# Design review: a minibinder against a Chloroflexota DUF7718 protein

The starting design was a 65-residue minibinder that laid a strand and a helix against its target, a DUF7718 domain-containing protein from Chloroflexota. Nothing was measured in a lab: the structures and the effect of each substitution were all computed.

Target sequence: MTEREFLIYLDPETRLCRYRHYHVSDGKEITEFRIQLEVLVKGEWYAVVRYDTAHGTPHRDILHPNGEQTKDWFEGYSVADVLTIGQSDIMENWPSYRDRFIKEMKK

Starting binder sequence: MVVFEIDGRNWSDLTPEEKEEMINQGYFIEIEFIYKFLSYLERKGRLPEEDREDYEIAKRLVKRR

In silico complex, binder last:
Amino acid sequence: MTEREFLIYLDPETRLCRYRHYHVSDGKEITEFRIQLEVLVKGEWYAVVRYDTAHGTPHRDILHPNGEQTKDWFEGYSVADVLTIGQSDIMENWPSYRDRFIKEMKK
Amino acid sequence: MVVFEIDGRNWSDLTPEEKEEMINQGYFIEIEFIYKFLSYLERKGRLPEEDREDYEIAKRLVKRR
């Protein structure tokens, strides 16, 4: 079993938004992962959206500044499929996720 | 400049030889994501010129696999 982590700043000019990645592999197959979009606001990093395999079924958490979260479960999907879905979602939509989180902080 | 921290190391600070060795060490998922992300930036017209070498390296490494 191999554990790997990496981090990418999605906004290269400002470095206020980053993709954090963790996975476990048993060779060439991913058995566990946790990926999330993080945003820096007033000196603190906040997780905004997370895809992970905790609790045995892959799922997405939409995270809010007030500590609430919405869970969406990917029943019947393989671990690899949800990882691909989550990476694509974060890569394409991180500005919208950031803007929603910041707007919610101001309420 | 795009920053990729892999195992606490900034991938942009590695030599091309060190980047190639990471494929041999099994960092396929990491380098594939680097390629996908840099491809995304280029598609959007937002790839910084200083990151083009890393894009070409990542592209080559993904194709070689």
């Amino acid at each position: 079993m191999t554990e790997r982590e990496f981090l990418i700043y999605l906004d290269p000019e400002t470095r206020l938004c980053r993709y954090r990645h963790y996975h476990v592999s048993d060779g060439k197959e991913i058995t566990e992962f946790r990926i999330q979009l993080e945003v820096l606001v007033k000196g603190e990093w906040y997780a905004v959206v997370r895809y992970d395999t905790a609790h045995g079924t892959p799922h997405r958490d939409i995270l809010h500044p007030n500590g609430e979260q919405t869970k969406d479960w990917f029943e019947g999907y393989s671990v690899a499929d949800v990882l691909t879905i989550g990476q694509s979602d974060i890569m394409e939509n991180w500005p919208s996720y950031r803007d929603r989180f910041i707007k919610e902080m101001k309420k | 400049m795009v920053v990729f921290e892999i195992d606490g190391r900034n991938w942009s600070d590695l030599t091309p030889e060190e980047k190639e060795e990471m494929i041999n060490q099994g960092y396929f998922i990491e380098i594939e994501f680097i390629y996908k992300f840099l491809s995304y930036l280029e598609r959007k017209g937002r790839l910084p010129e200083e990151d083009r070498e890393d894009y070409e390296i990542a592209k080559r490494l993904v194709k070689r696999r």

The binder's strand paired with a target strand through backbone hydrogen bonds, from binder V3, E5 and the adjoining D7 to target Y9, L7 and E5, respectively. Binder Q25, G26, Y27 and E30 gathered around target R4. Along the binder's second helix, I29, F33 and F37 covered a largely hydrophobic surface, while Y40 and R43 reached target E92.

Each mutant was made from, and compared with, the best design up to that point, called the working design. Substitutions always refer to the binder.

## Q25N

In the modelled complex, Q25N was an affinity-neutral change and was not kept. Binder Q25, at the end of the first helix, hydrogen-bonded to target R4 through its backbone, and asparagine did the same, which probably explains why the shorter side chain was tolerated. The backbone bond from binder D7 to target E5 was lost without evident cost.

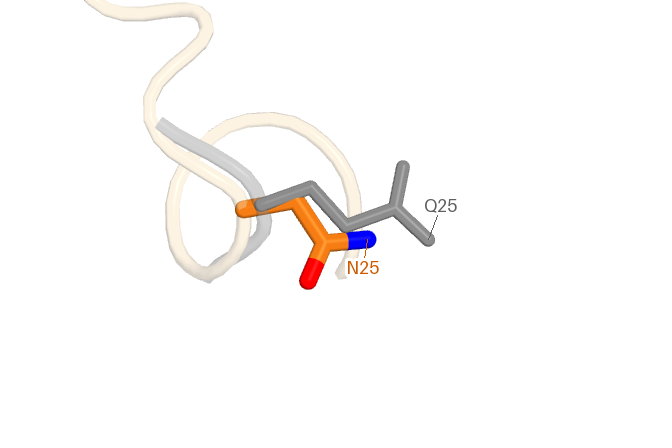
Q25N, with the old side chain in gray and the new in orange; target residues, blue in close-ups, are too distant to appear here. Dashes in these pictures mark polar contacts in a single prediction; a bond that most other predictions lack is treated as absent in the text.

## K44Q

Binding was computed for K44Q, which neither helped nor hurt, so lysine stayed. Binder K44, on the second helix, only grazed target E92, and glutamine made no lasting contact. The salt bridge from binder R43 to target E92 also disappeared, suggesting that this pairing contributed little.

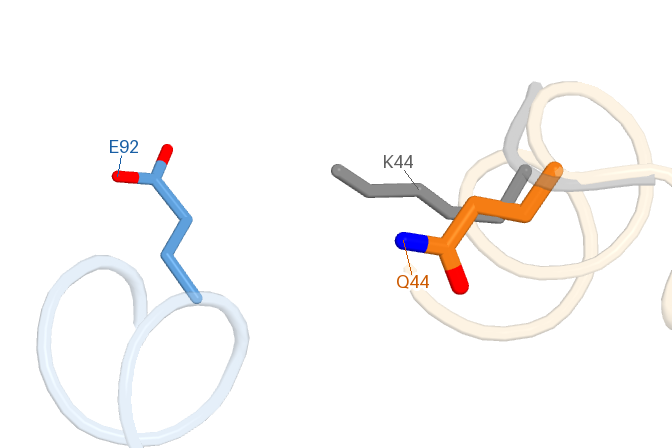
K44Q shown with target E92.

## F37A

With F37A, predicted binding suffered, and the mutant was set aside. From the second helix, binder F37 had rested against target I8, L10 and M91, whereas alanine reached only M91. Binder V3 and L41 picked up contacts with target R15 and P12, while binder E30 and Y40 stopped packing against target R4 and E92. Removing the ring probably left part of the hydrophobic surface poorly covered.

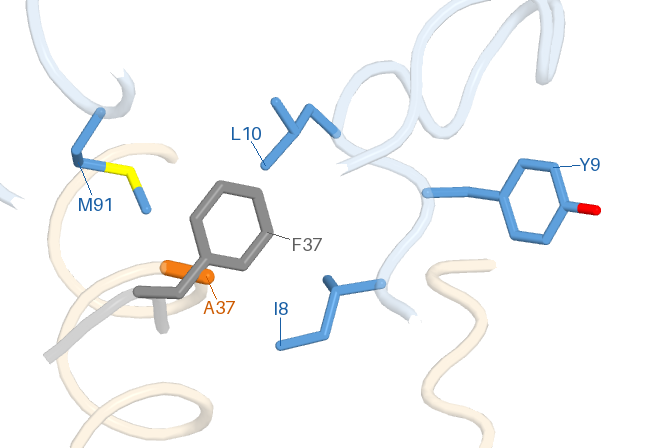
F37A with target I8, Y9, L10 and M91.

## R65K

With R65K, the binder was expected to bind about as tightly, and the working design stood. Neither side chain at this last position of the chain held a steady contact with the target. Binder E30 lost its packing against target R4, to no apparent effect.

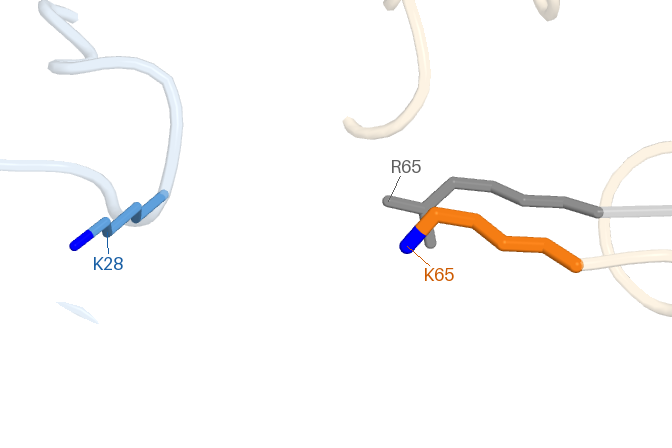
R65K shown with target K28.

## F33Y

The F33Y mutant was predicted to grip the target far worse and was discarded. Binder F33, on the second helix, nestled among target F6, I8, Y19, Q87 and M91. Tyrosine kept only F6 and Q87, and the salt bridge between binder R43 and target E92 was lost. Tyrosine differs by just a hydroxyl, but that group needs room and, when buried, a hydrogen-bond partner. This mostly nonpolar pocket probably could not accommodate it.

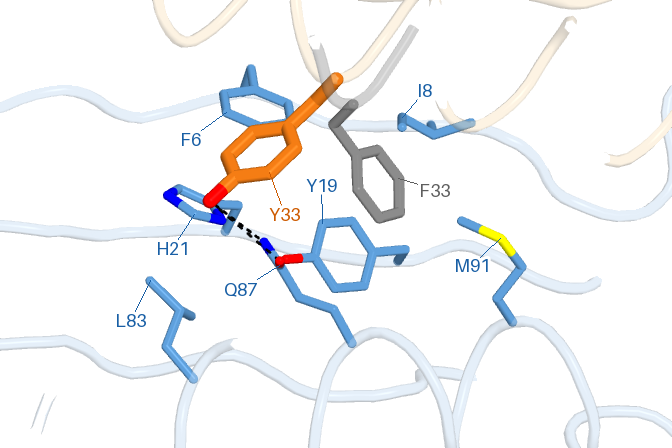
F33Y among target F6, I8, Y19, H21, L83, Q87 and M91.

## F4N

For the binder in the computed complex, F4N was an affinity-reducing change and was dropped. Binder F4 lay in the strand, against target I8. Asparagine still touched I8, and binder V3 gained a contact with target R15. The likely problem was chemical, since a polar amide is a poor partner for isoleucine, and asparagine also tends to disfavor strands.

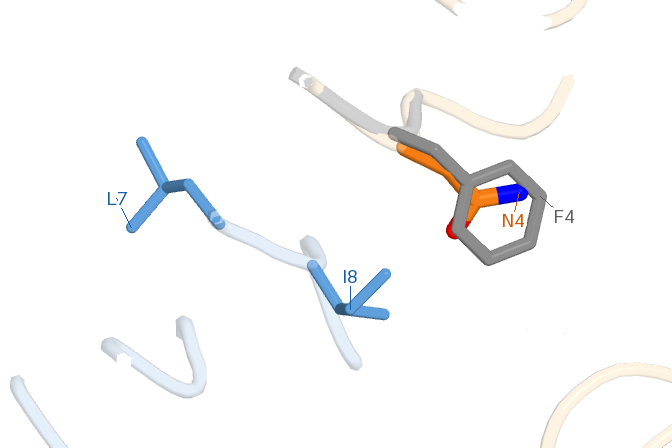
F4N beside target L7 and I8.

## V2W

Binding was modelled for V2W, which hurt it severely, so valine was retained. Binder V2, just ahead of the strand, touched target P12, and tryptophan spread over target Y9 and L10 as well. However, the hydrogen bonds from binder M1 to target R15 and from binder D7 to target E5 disappeared, as did the salt bridge from binder R43 to target E92. The bulky ring may have made its extra contacts by shifting how the binder sat.

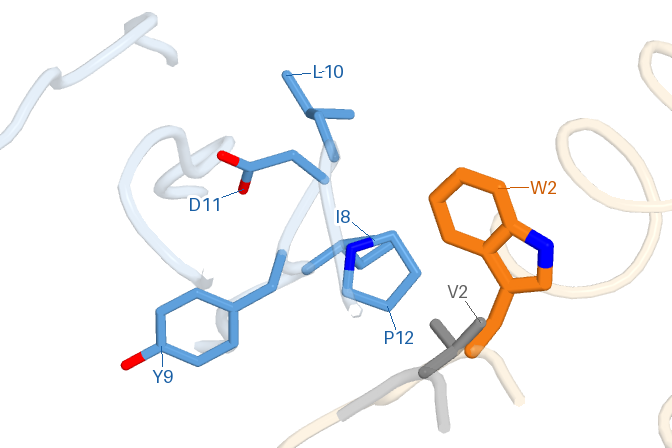
V2W with target I8, Y9, L10, D11 and P12.

## M1R

With M1R, predicted binding improved, and this mutant became the working design. The binder's first residue hydrogen-bonded to target R15 through its backbone both before and after. Arginine added no steady contact, and binder E30 lost its packing against target R4, so the contacts did not explain the gain.

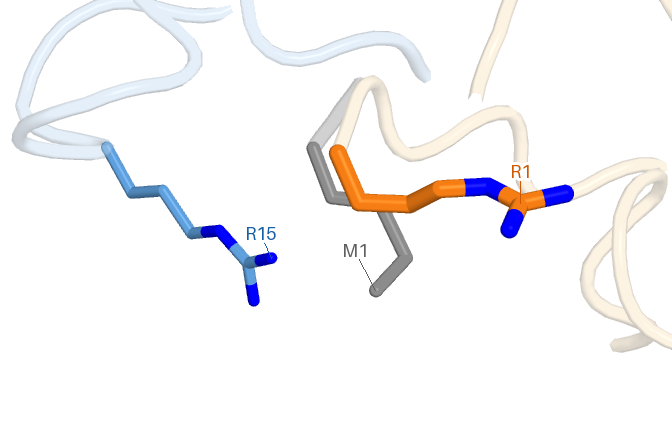
M1R shown with target R15.

## E30Q

With E30Q, the binder was expected to bind far less tightly, and glutamate stayed. Binder E30, early in the second helix, formed a salt bridge with target R4 and leaned on target F6. Glutamine touched both but had no charge to form the bridge, and the backbone bond from binder G26 to target R4 was also lost. As the two side chains are nearly the same size, the charge was probably what mattered, perhaps by holding the arginine near the binder's loop.

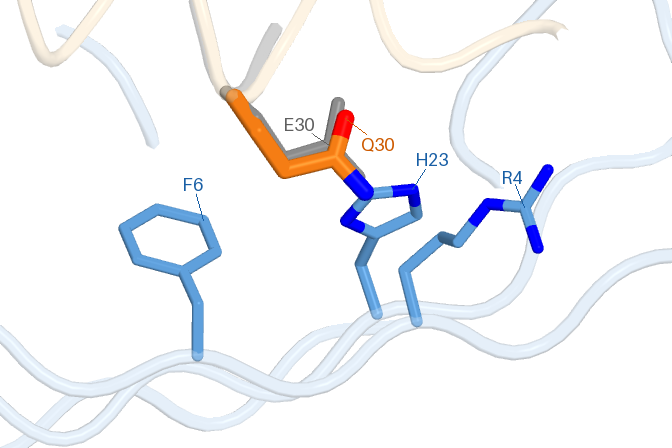
E30Q with target R4, F6 and H23.

## Y40I

Carrying Y40I, the binder was predicted to grip the target worse, and the substitution was not adopted. On the second helix, isoleucine contacted target M91 and E92 just as tyrosine had. Binder K44 even gained a salt bridge with target E92, and binder V3 a contact with target R15. The contacts gave no clear reason for the decline, though a beta-branched side chain may fit this helical site less well.

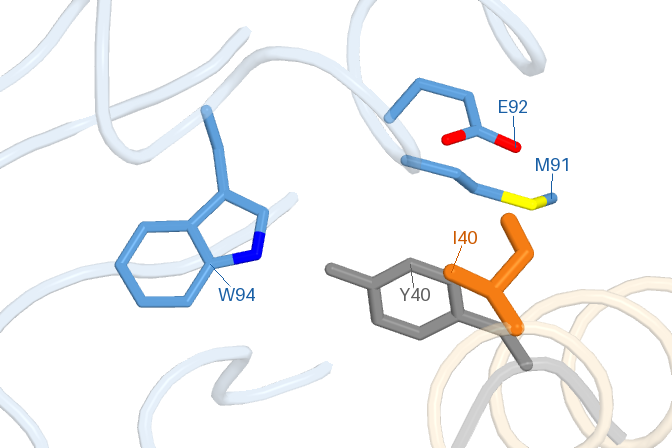
Y40I with target M91, E92 and W94.

## V3L

V3L was an affinity-neutral change in the predicted complex, leaving the working design as it was. Leucine preserved this strand position's backbone bond and packing with target Y9, and it also reached target R15. The added contact brought no benefit, consistent with a position that serves mainly to pair the strands.

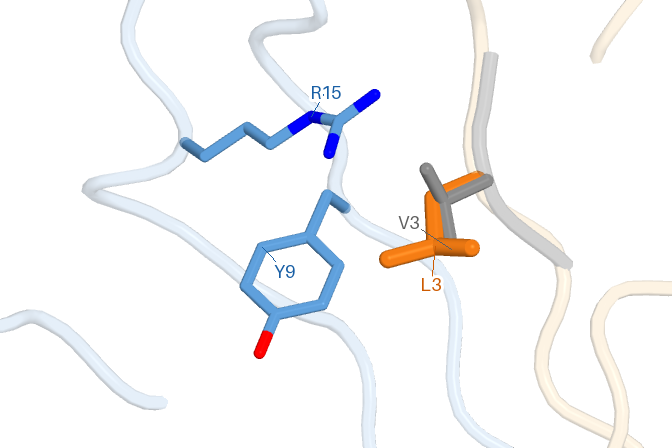
V3L beside target Y9 and R15.

## F4L

Binding was computed for F4L, which neither helped nor hurt and was not carried forward. Leucine took over the ring's contact with target I8, and binder V3 gained one with target R15. Taken with the asparagine result, this suggested that the position needed a hydrophobic side chain, though not necessarily an aromatic one.

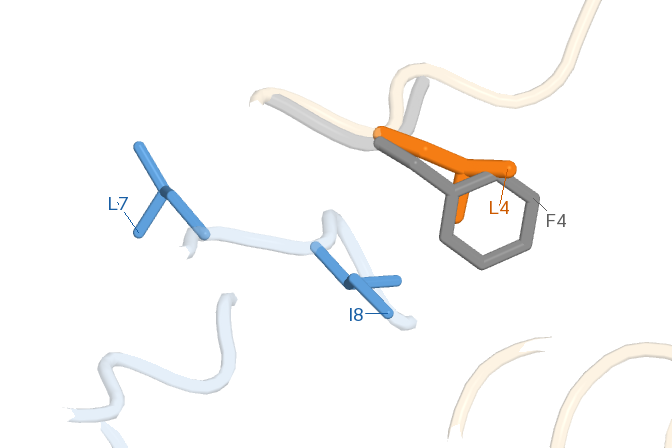
F4L beside target L7 and I8.

## F4V

With F4V, modelled binding improved, and the substitution joined M1R in the working design. Valine lay against target I8, like every other residue tried here, while binder F37 lost its contact with target M91. No new contact accounted for the gain. One reading that fits the whole series is that valine combined a nonpolar surface with a strong preference for strands, whereas leucine offered mainly the former and asparagine neither.

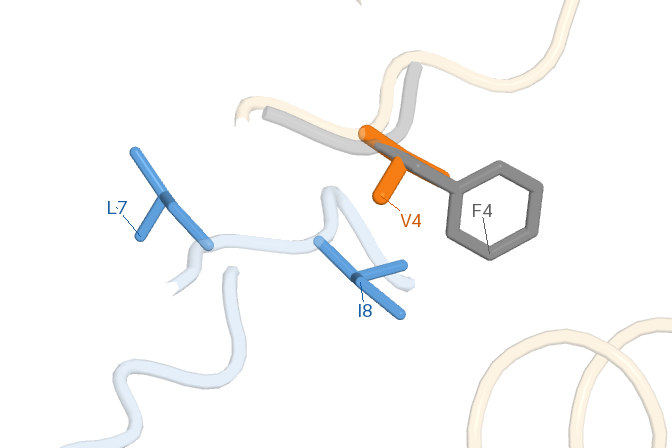
F4V beside target L7 and I8.

## Y40K

With Y40K, the binder was expected to bind more tightly, and the substitution was added to the working design. Where tyrosine had rested against target M91 and E92, lysine hydrogen-bonded to the M91 backbone and formed a salt bridge with E92. A flexible, positively charged side chain plausibly suited that carbonyl and carboxylate better than tyrosine or isoleucine did.

Elsewhere, binder D7 recovered its backbone pairing with target E5 and made a further hydrogen bond to that residue's backbone. The salt bridges from binder R43 to target E92 and from binder E30 to target R4 were lost. The latter loss cautions against blaming the E30Q result on a missing bridge alone.

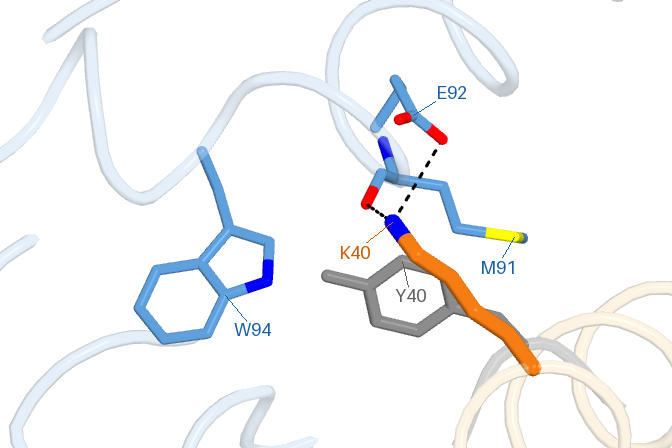
Y40K with target M91, E92 and W94.

## G26Q

The G26Q mutant was predicted to grip the target about the same, and glycine remained. This position, in the loop between the binder's first two helices, bonded to target R4 through its backbone. Glutamine kept that bond and added nothing, so the loop apparently did not depend on glycine's flexibility.

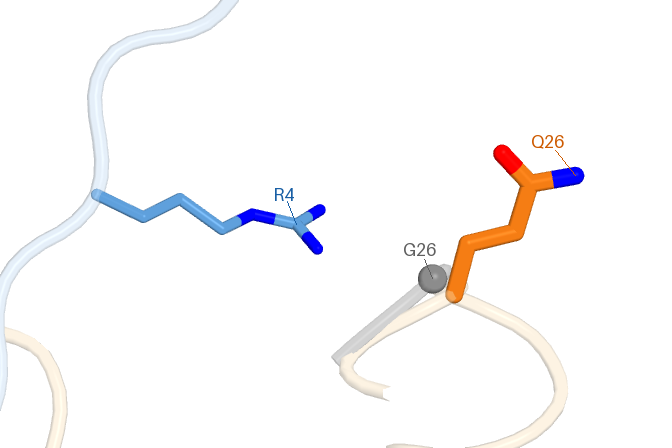
G26Q shown with target R4.

## K36R

In the modelled complex, K36R was an affinity-neutral change and was left out. Binder K36, on the second helix, lay against target M91. Arginine maintained that contact and added a hydrogen bond to target S88. Such bonds often yield little where water competes for them, which may have been the case here.

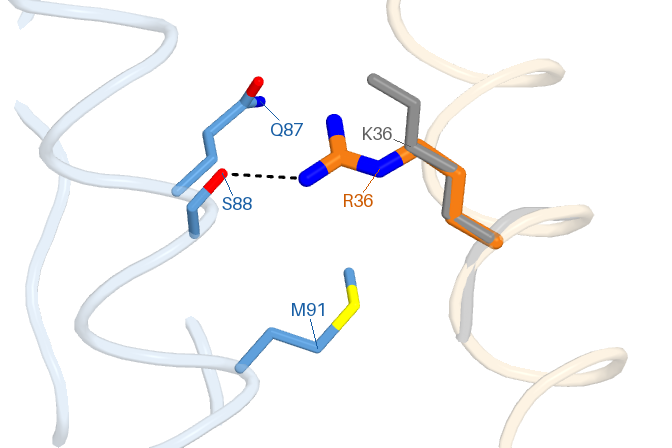
K36R with target Q87, S88 and M91.

## E18Q

Binding was predicted for E18Q, which neither helped nor hurt, so the working design was unchanged. This position on the binder's first helix had no stable target contact with either residue. The same exchange had been very costly at binder E30, suggesting that the location of the charge mattered more than the binder's net charge.

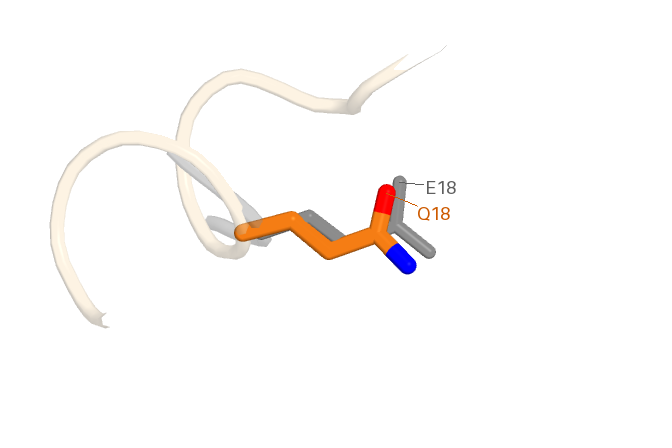
E18Q, with no target residue near enough to be drawn.

## A58L

With A58L, computed binding was essentially unaffected, and alanine was kept. The position lay on the binder's third helix, and neither alanine nor the larger leucine engaged the target.

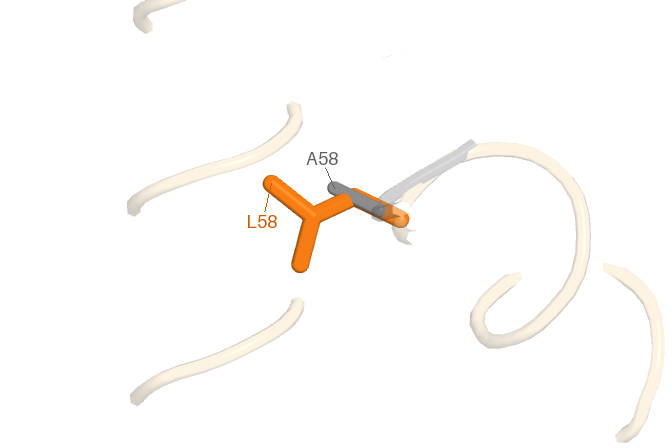
A58L, with no target residue close enough to show.

## N24D

With N24D, the binder was expected to bind about as tightly, and the substitution was not taken up. Although it sat in the first helix beside binder Q25, which bonded to target R4, neither asparagine nor the negatively charged aspartate made a persistent target contact.

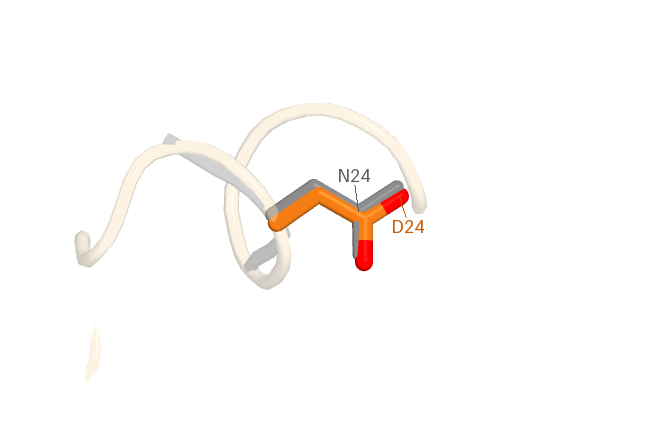
N24D, with no target residue within drawing range.

## The final design: M1R, F4V and Y40K

The best design overall carried M1R, F4V and Y40K. It was predicted to bind far better than the starting design, and its interface was modelled with confidence.

Final binder sequence: RVVVEIDGRNWSDLTPEEKEEMINQGYFIEIEFIYKFLSKLERKGRLPEEDREDYEIAKRLVKRR

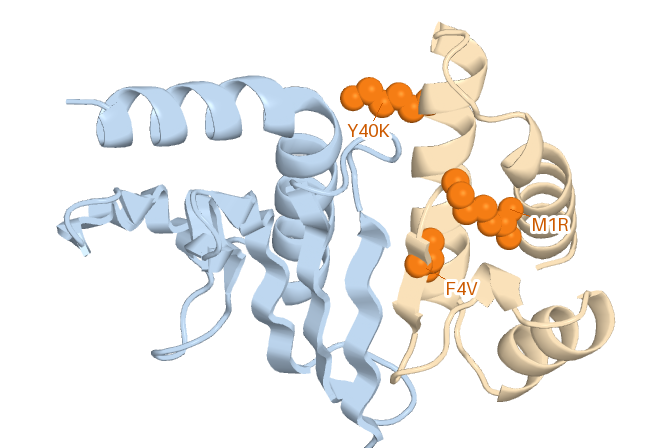
The whole final complex, with the target in pale blue, the binder in pale orange and the side chains changed by M1R, F4V and Y40K as orange spheres.

## What this target wants from a binder

The predictions favored a binder that paired with the target's strand at E5, L7 and Y9 and covered the neighboring hydrophobic surface with a helix. On the binder's strand, position 4 did best with a small, strand-forming hydrophobic residue against target I8: valine beat phenylalanine, leucine matched phenylalanine, and asparagine fell short. Binder position 3 accepted valine or leucine, while position 2 strongly preferred valine to tryptophan. Arginine was favored at binder position 1, for reasons the contacts left open.

On the helix, the predictions favored phenylalanine at binder position 33, in the pocket formed by target F6, I8, Y19, Q87 and M91, and a large nonpolar side chain at binder position 37, over target I8 and L10. Complementary charges flanked this core, with glutamate at binder position 30 near target R4 and lysine at binder position 40 reaching target E92 and the M91 backbone.

The changes most worth avoiding, by predicted cost, were a hydroxyl on binder F33, tryptophan at binder position 2 and removal of the charge on binder E30. Alanine at binder position 37, asparagine at 4 and isoleucine at 40 carried smaller but clear penalties. Substitutions away from the interface, or at binder positions 25 and 26 where only the backbone engaged, made little difference. Extra contacts alone were a poor guide, since several mutants gained them with no improvement in predicted binding.